Mutations in a minibinder designed against a DUF1285 domain-containing protein

The target was a DUF1285 domain-containing protein from Alphaproteobacteria.

Target sequence: MDSEEYYGIKILKNGTWMYNGSPITRHNLVKLFASVLKKDEAGDYWLITPYEKGRIEVEDVPFTAVELKLESSGKSQQLKFRTNLDDWVAAGRENRIRVVFDAATGEPSPYIMVRDGLEARIVRPVYYELVKIATEDEKDKGLFGVWSAGEFFGIGRAKQ

Starting binder sequence: MEELKRRLREARARHRANPESEEIAEELLNAYREMKRYLRERGIDEEDNVLFGFRGELAEEKLEELRRRNQ

This is the structural model for those sequences.
């Protein structure tokens, strides 16, 4: 489109930002581009400012969740995730954990909502940390999940 | 200004078409630098277009990578 700017940016599944086939190595530059990242209702991703806009390519989701911090305890427990761009989000009603299971293999693809439809893929080591603290759902036996901010998020099922 | 905008658009299009050319990447970086100089001489703060400055930095980083690869 004549009004659509071309950025040449692609975000890989592992969270790497590419510019015309080359990794963007300046971390602060990636963070600044991410600050104007939006996802539309059709699932397309855009960089949008008052001056220009254009689509970018995203292979899965734009962020990765690379660190987990457990705060408080009991019913006040909060699970906080740090993204690869150093943002922290607390899992809860607004920032939900969701897990998609592969139909053929059962392999989990876990995600957390960061903001405005933009999600982070929870990396495997962090997912294993969630499994270690998971508890069985009281109402759905066999469903294991994690509590954060008074919300229960299912992350897997036990074989039984 | 309009001539500089045209040059920048053309340099961007050429780079998009041939992103591995060191010569074209250098032309793109030069186009950003000329626009930045023009804005500075007229007192126009590039912070009003946050992506302009950062896209110039992308062009610089890309050229640096191409130069390393060709050495």
């Amino acid at each position: 489109m004549d009004s659509e700017e071309y950025y040449g940016i692609k975000i890989l599944k592992n969270g790497t930002w590419m510019y015309n086939g080359s990794p963007i190595t300046r971390h602060n530059l990636v963070k600044l581009f991410a600050s104007v990242l939006k996802k539309d209702e059709a699932g397309d991703y855009w960089l949008i400012t008052p001056y220009e806009k254009g689509r970018i390519e995203v292979e899965d989701v734009p962020f990765t969740a690379v660190e987990l911090k457990l705060e408080s305890s009991g019913k006040s427990q909060q699970l906080k995730f740090r993204t690869n761009l150093d943002d922290w989000v607390a899992a809860g009603r607004e920032n939900r954990i969701r897990v998609v299971f592969d139909a053929a293999t059962g392999e989990p693809s876990p995600y957390i909502m960061v903001r405005d439809g933009l999600e982070a893929r929870i990396v495997r080591p962090v997912y294993y940390e969630l499994v270690k603290i998971a508890t069985e759902d009281e109402k759905d036996k066999g469903l294991f999940g994690v509590w954060s901010a008074g919300e229960f998020f299912g992350i897997g099922r036990a074989k039984q | 200004m309009e001539e500089l905008k045209r040059r920048l658009r053309e340099a961007r299009a050429r780079h998009r078409a041939n992103p591995e050319s060191e010569e074209i990447a250098e032309e793109l970086l030069n186009a950003y630098r000329e626009m930045k100089r023009y804005l500075r001489e007229r007192g126009i703060d590039e912070e009003d277009n946050v992506l302009f400055g950062f896209r110039g930095e992308l062009a610089e980083e890309k050229l640096e990578e191409l130069r390393r690869r060709n050495q």

All structures and effects described here came from computational prediction, not from measurement.

The first candidate carried Pro19Tyr, in a binder loop where the proline lay against target Asn20. The mutation was predicted to improve binding and became the running best. Tyrosine kept that contact and also reached target Gly21, so its broad ring may have covered this target loop more fully.

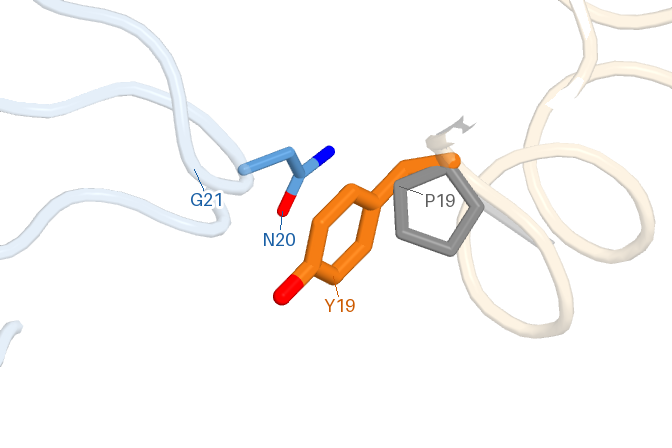
Pro19Tyr beside target Asn20 and Gly21, with the old side chain in gray, the new one in orange and target residues in blue. Dashes in these pictures mark polar contacts in a single prediction; the text goes by what most predictions agree on, which may be fewer bonds.

Asp48Lys replaced a residue of the binder's third helix that hydrogen-bonded to target Tyr51 and packed against it. It was predicted to impair binding severely, and the aspartate was kept. The complex could not be modelled reliably. A long, positive side chain may have been a poor substitute for a short, acidic one here.

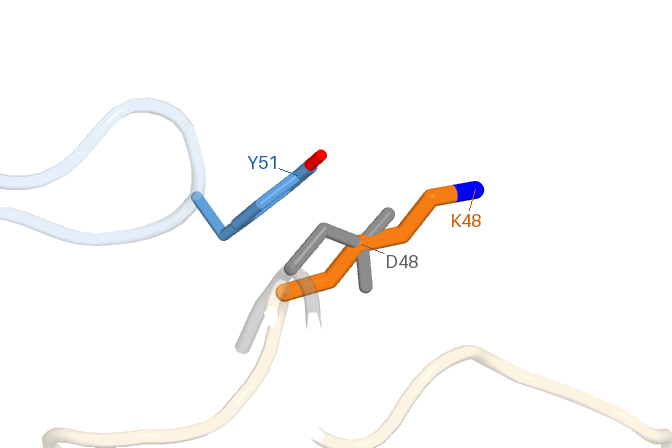
Asp48Lys with target Tyr51.

Glu47Ala altered the neighboring binder residue, which had no consistent contact with the target. The candidate was predicted to impair binding greatly and was dropped. No dependable binding arrangement emerged, and direct contacts did not explain the loss.

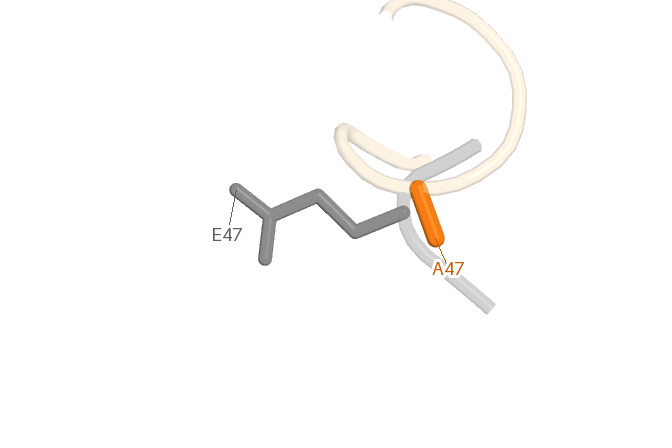
Glu47Ala overlaid on the earlier design's pose, with no target residue near enough to be drawn.

Arg16Glu reversed a charge in the binder's first helix, where the arginine rested on target Tyr6. It was predicted to impair binding sharply and was not retained. Glutamate still touched Tyr6, suggesting that charge mattered more than contact alone: this stretch of the target, including Glu5, is acidic.

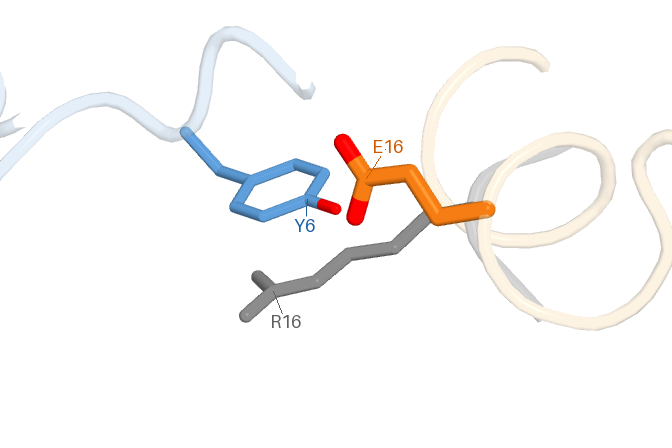
Arg16Glu with target Tyr6.

Leu51Ala shortened a third-helix side chain that packed against target Tyr7, Phe33, Thr49 and Glu52. Predicted binding was greatly impaired, so the leucine stayed. Alanine reached only Thr49, and the binder shifted, gaining contacts with target Leu32 and Val36 while binder Arg16 left target Tyr6. The leucine's nonpolar bulk probably helped seat the helix.

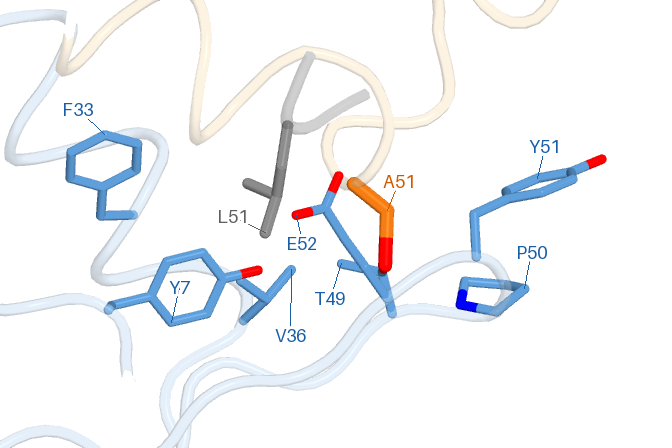
Leu51Ala among target Tyr7, Phe33, Val36, Thr49, Pro50, Tyr51 and Glu52.

Lys62Thr changed a binder residue that lay along target Tyr19 and Ser22 and hydrogen-bonded to Ser22 and the Asn20 backbone. It was predicted to impair binding heavily and was discarded. Although the variant could not be placed with confidence, threonine was probably too short to both cover the ring and reach the loop.

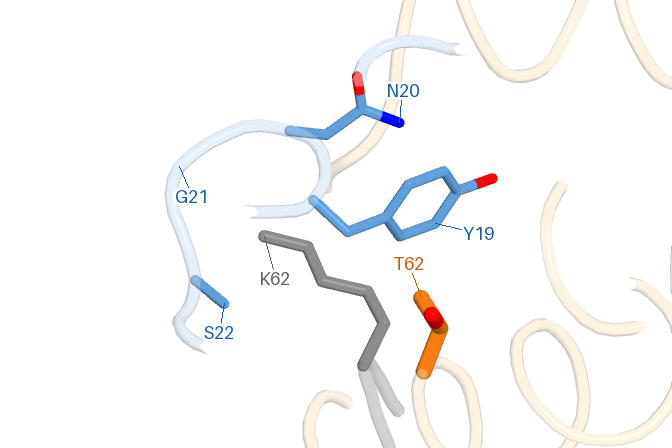
Lys62Thr with target Tyr19, Asn20, Gly21 and Ser22.

Asp48Phe put an aromatic ring in place of the binder aspartate that touched and hydrogen-bonded to target Tyr51. This candidate was predicted to impair binding severely and was set aside. Its pose was uncertain. Together with the lysine result, this suggested a preference for a small or acidic residue at position 48.

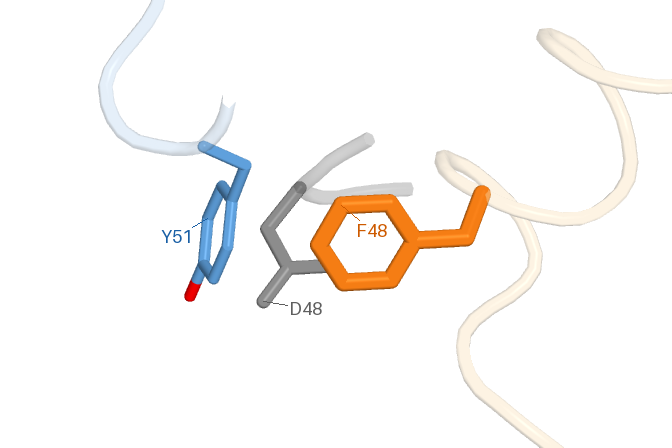
Asp48Phe overlaid on the earlier design's pose, with target Tyr51.

Glu60Ile replaced a third-helix glutamate that formed a salt bridge with target Arg26. The prediction was for greatly impaired binding, and the running best stood. No trustworthy complex was obtained. Isoleucine cannot pair with arginine and, being β-branched, may also have suited the helix less well.

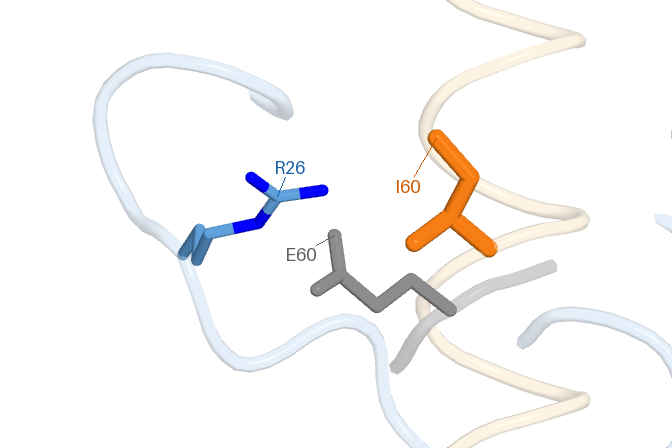
Glu60Ile with target Arg26.

Phe54Thr removed a binder ring that sat against Leu29, Leu32 and Phe33 on a target helix. Predicted binding was essentially unchanged, and the mutation was not adopted. Threonine still touched Leu29 and Phe33, and binder Leu51 gained target Val36, which may have compensated. Some contacts elsewhere lapsed, including the bridge from binder Glu60 to target Arg26, so that bridge alone seemed unlikely to explain the Glu60Ile result.

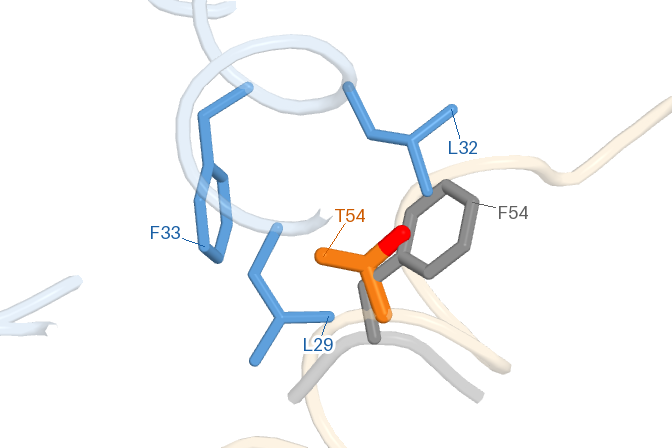
Phe54Thr with target Leu29, Leu32 and Phe33.

Glu65Ile altered a residue late in the binder's third helix that only grazed target Ser22. It was predicted to impair binding substantially and was rejected. Isoleucine brushed Ser22 and Pro23, while binder Arg55 lost its packing on target Glu5 and its hydrogen bond to the Tyr6 backbone, and binder Glu60 parted from target Arg26. A nonpolar side chain probably suited the serine's hydroxyl poorly, though the distant changes had no clear cause.

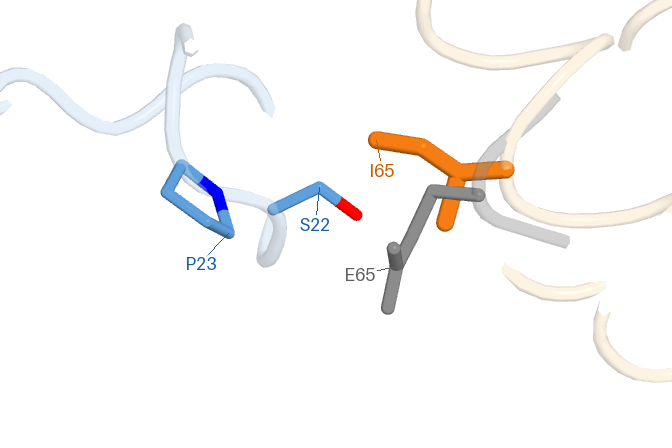
Glu65Ile with target Ser22 and Pro23.

Tyr19Leu exchanged the binder's loop tyrosine, which touched target Asn20 and Gly21. Leucine was predicted to impair binding greatly, so tyrosine remained. The new residue contacted only Asn20. Binder Glu57 also lost its salt bridge to target Arg26, and binder Lys62 its packing on target Ser22. Since tyrosine had outperformed both proline and leucine, its flat ring or hydroxyl seemed to offer more than nonpolar bulk did.

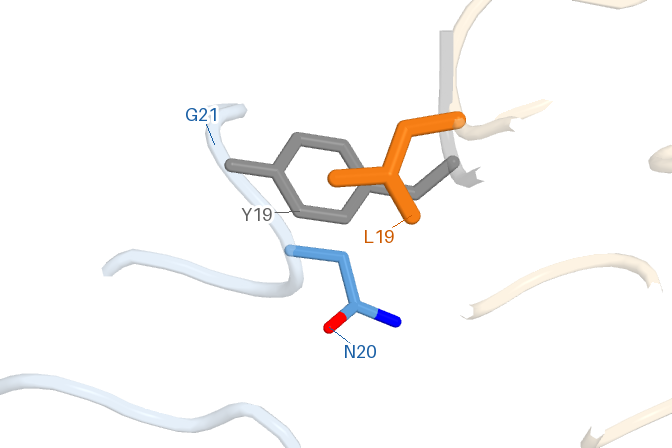
Tyr19Leu with target Asn20 and Gly21.

His15Tyr enlarged a first-helix residue that hydrogen-bonded to target Asn20. The candidate was predicted to impair binding severely and went no further. Its position on the target was unresolved, but the longer tyrosine may have crowded a site that fitted histidine's compact, polar ring.

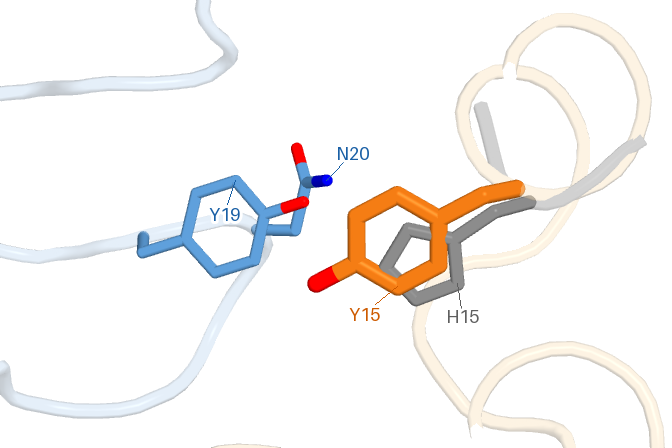
His15Tyr overlaid on the earlier design's pose, with target Tyr19 and Asn20.

Ala59Val added two methyl groups to a third-helix residue that lay just within reach of target Tyr19. This was predicted to improve binding, and it joined Pro19Tyr in the running best. Valine packed against the target ring, probably filling a small gap, and binder His15 gained a hydrogen bond to the same tyrosine. Binder Glu61 lost its bond to the target Arg26 backbone, and binder Tyr19 left target Gly21, so neither contact appeared indispensable.

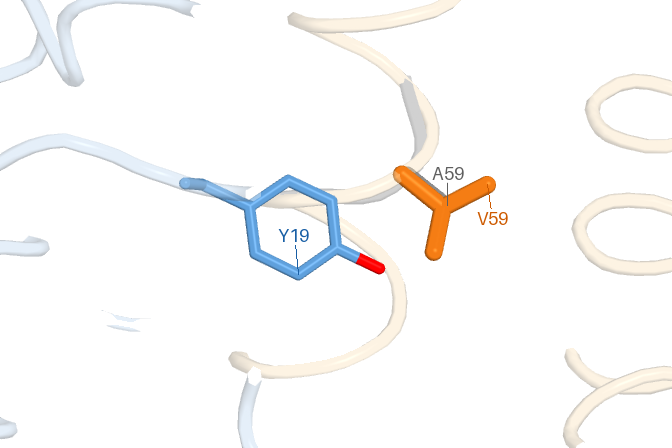
Ala59Val with target Tyr19.

Glu20Leu changed a binder loop residue in marginal contact with target Asn20. It was predicted to impair binding strongly and was not carried forward. The model gave no reliable pose, and so faint a contact could hardly account for the effect.

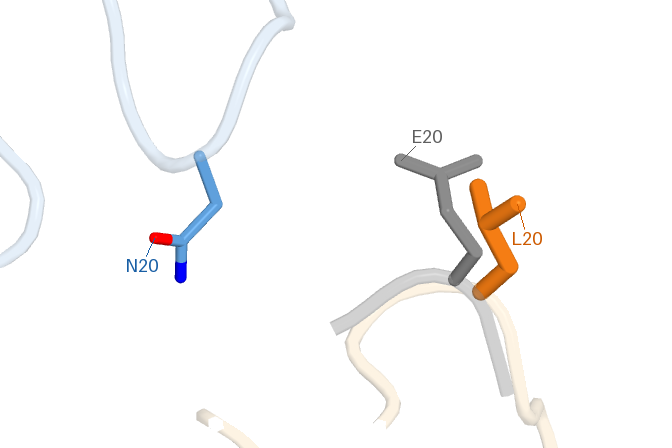
Glu20Leu with target Asn20.

Glu57Arg reversed the charge of a third-helix residue that formed a salt bridge with target Arg26 and touched Leu29. With predicted binding severely impaired, the glutamate was retained. No confident arrangement was found, plausibly because the mutation turned attraction to Arg26 into repulsion.

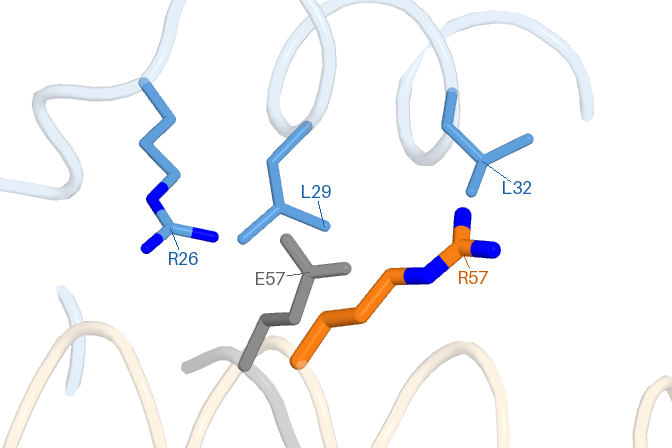
Glu57Arg with target Arg26, Leu29 and Leu32.

Glu65Asp shortened a binder glutamate that, in the running best, packed against target Ser22 and hydrogen-bonded to it. The mutation was predicted to improve binding and was added to the running best. Aspartate made the same contacts, so these did not explain the gain. Unlike isoleucine it preserved the carboxylate, and its less flexible chain may have held the bond at a lower entropic cost.

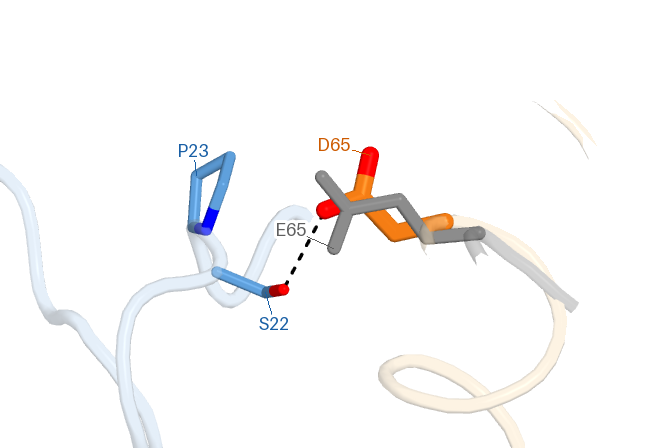
Glu65Asp with target Ser22 and Pro23.

Glu61Lys replaced a binder residue that packed along target Ile24, Thr25 and Arg26, hydrogen-bonding to the Thr25 side chain and the backbone of Thr25 and Arg26. Lysine was predicted to impair binding greatly, leaving the running best as it was. The complex was not confidently modelled. An ammonium group cannot accept hydrogen bonds as a carboxylate does, and it would probably have been repelled by Arg26.

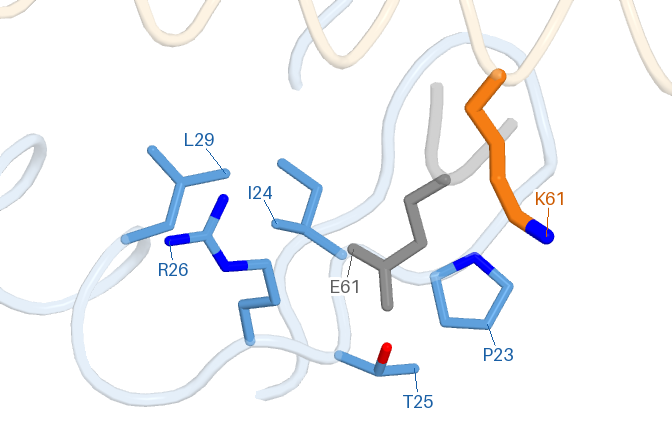
Glu61Lys with target Pro23, Ile24, Thr25, Arg26 and Leu29.

The best design overall carried Pro19Tyr+Ala59Val+Glu65Asp. It had a confidently modelled interface and was predicted to bind far better than the starting design.

Final binder sequence: MEELKRRLREARARHRANYESEEIAEELLNAYREMKRYLRERGIDEEDNVLFGFRGELVEEKLEDLRRRNQ

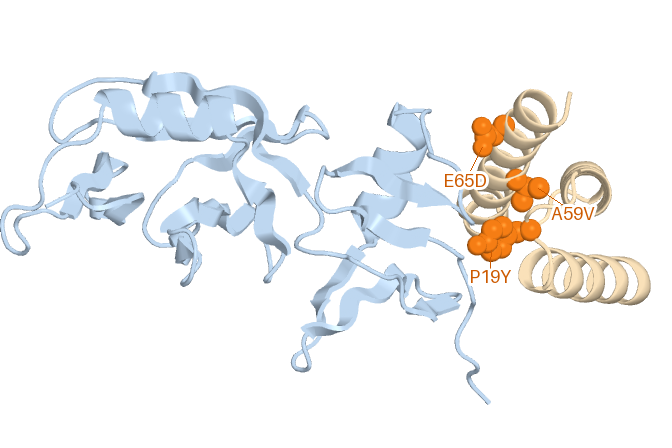
The final complex, with the target in pale blue, the binder in pale orange and side chains that differ from the start as orange spheres.

The predictions favored a binder whose third helix laid nonpolar side chains across the target: Leu51 against target Phe33 and Thr49, and Val59 against target Tyr19. Binder position 54 accepted threonine as well as phenylalanine. Binder Leu58, on the nonpolar patch that included target Ile24 and Phe33, and binder Arg55, paired with target Glu5 and Glu52, also made extensive contacts but were not varied.

Around target Thr25 and Arg26, the predictions favored glutamates at binder positions 57, 60 and 61. The target loop from Asn20 to Ser22 was best matched by binder His15, Tyr19, Lys62 and Asp65, while binder Arg16 suited target Tyr6 and binder Asp48 suited target Tyr51. The predictions disfavored reversing interface charges, shortening Leu51 or Lys62, enlarging His15 or Asp48, and placing aliphatic side chains at binder positions 19, 20, 60 or 65. They also favored keeping binder Glu47 and Glu20, despite little or no contact with the target.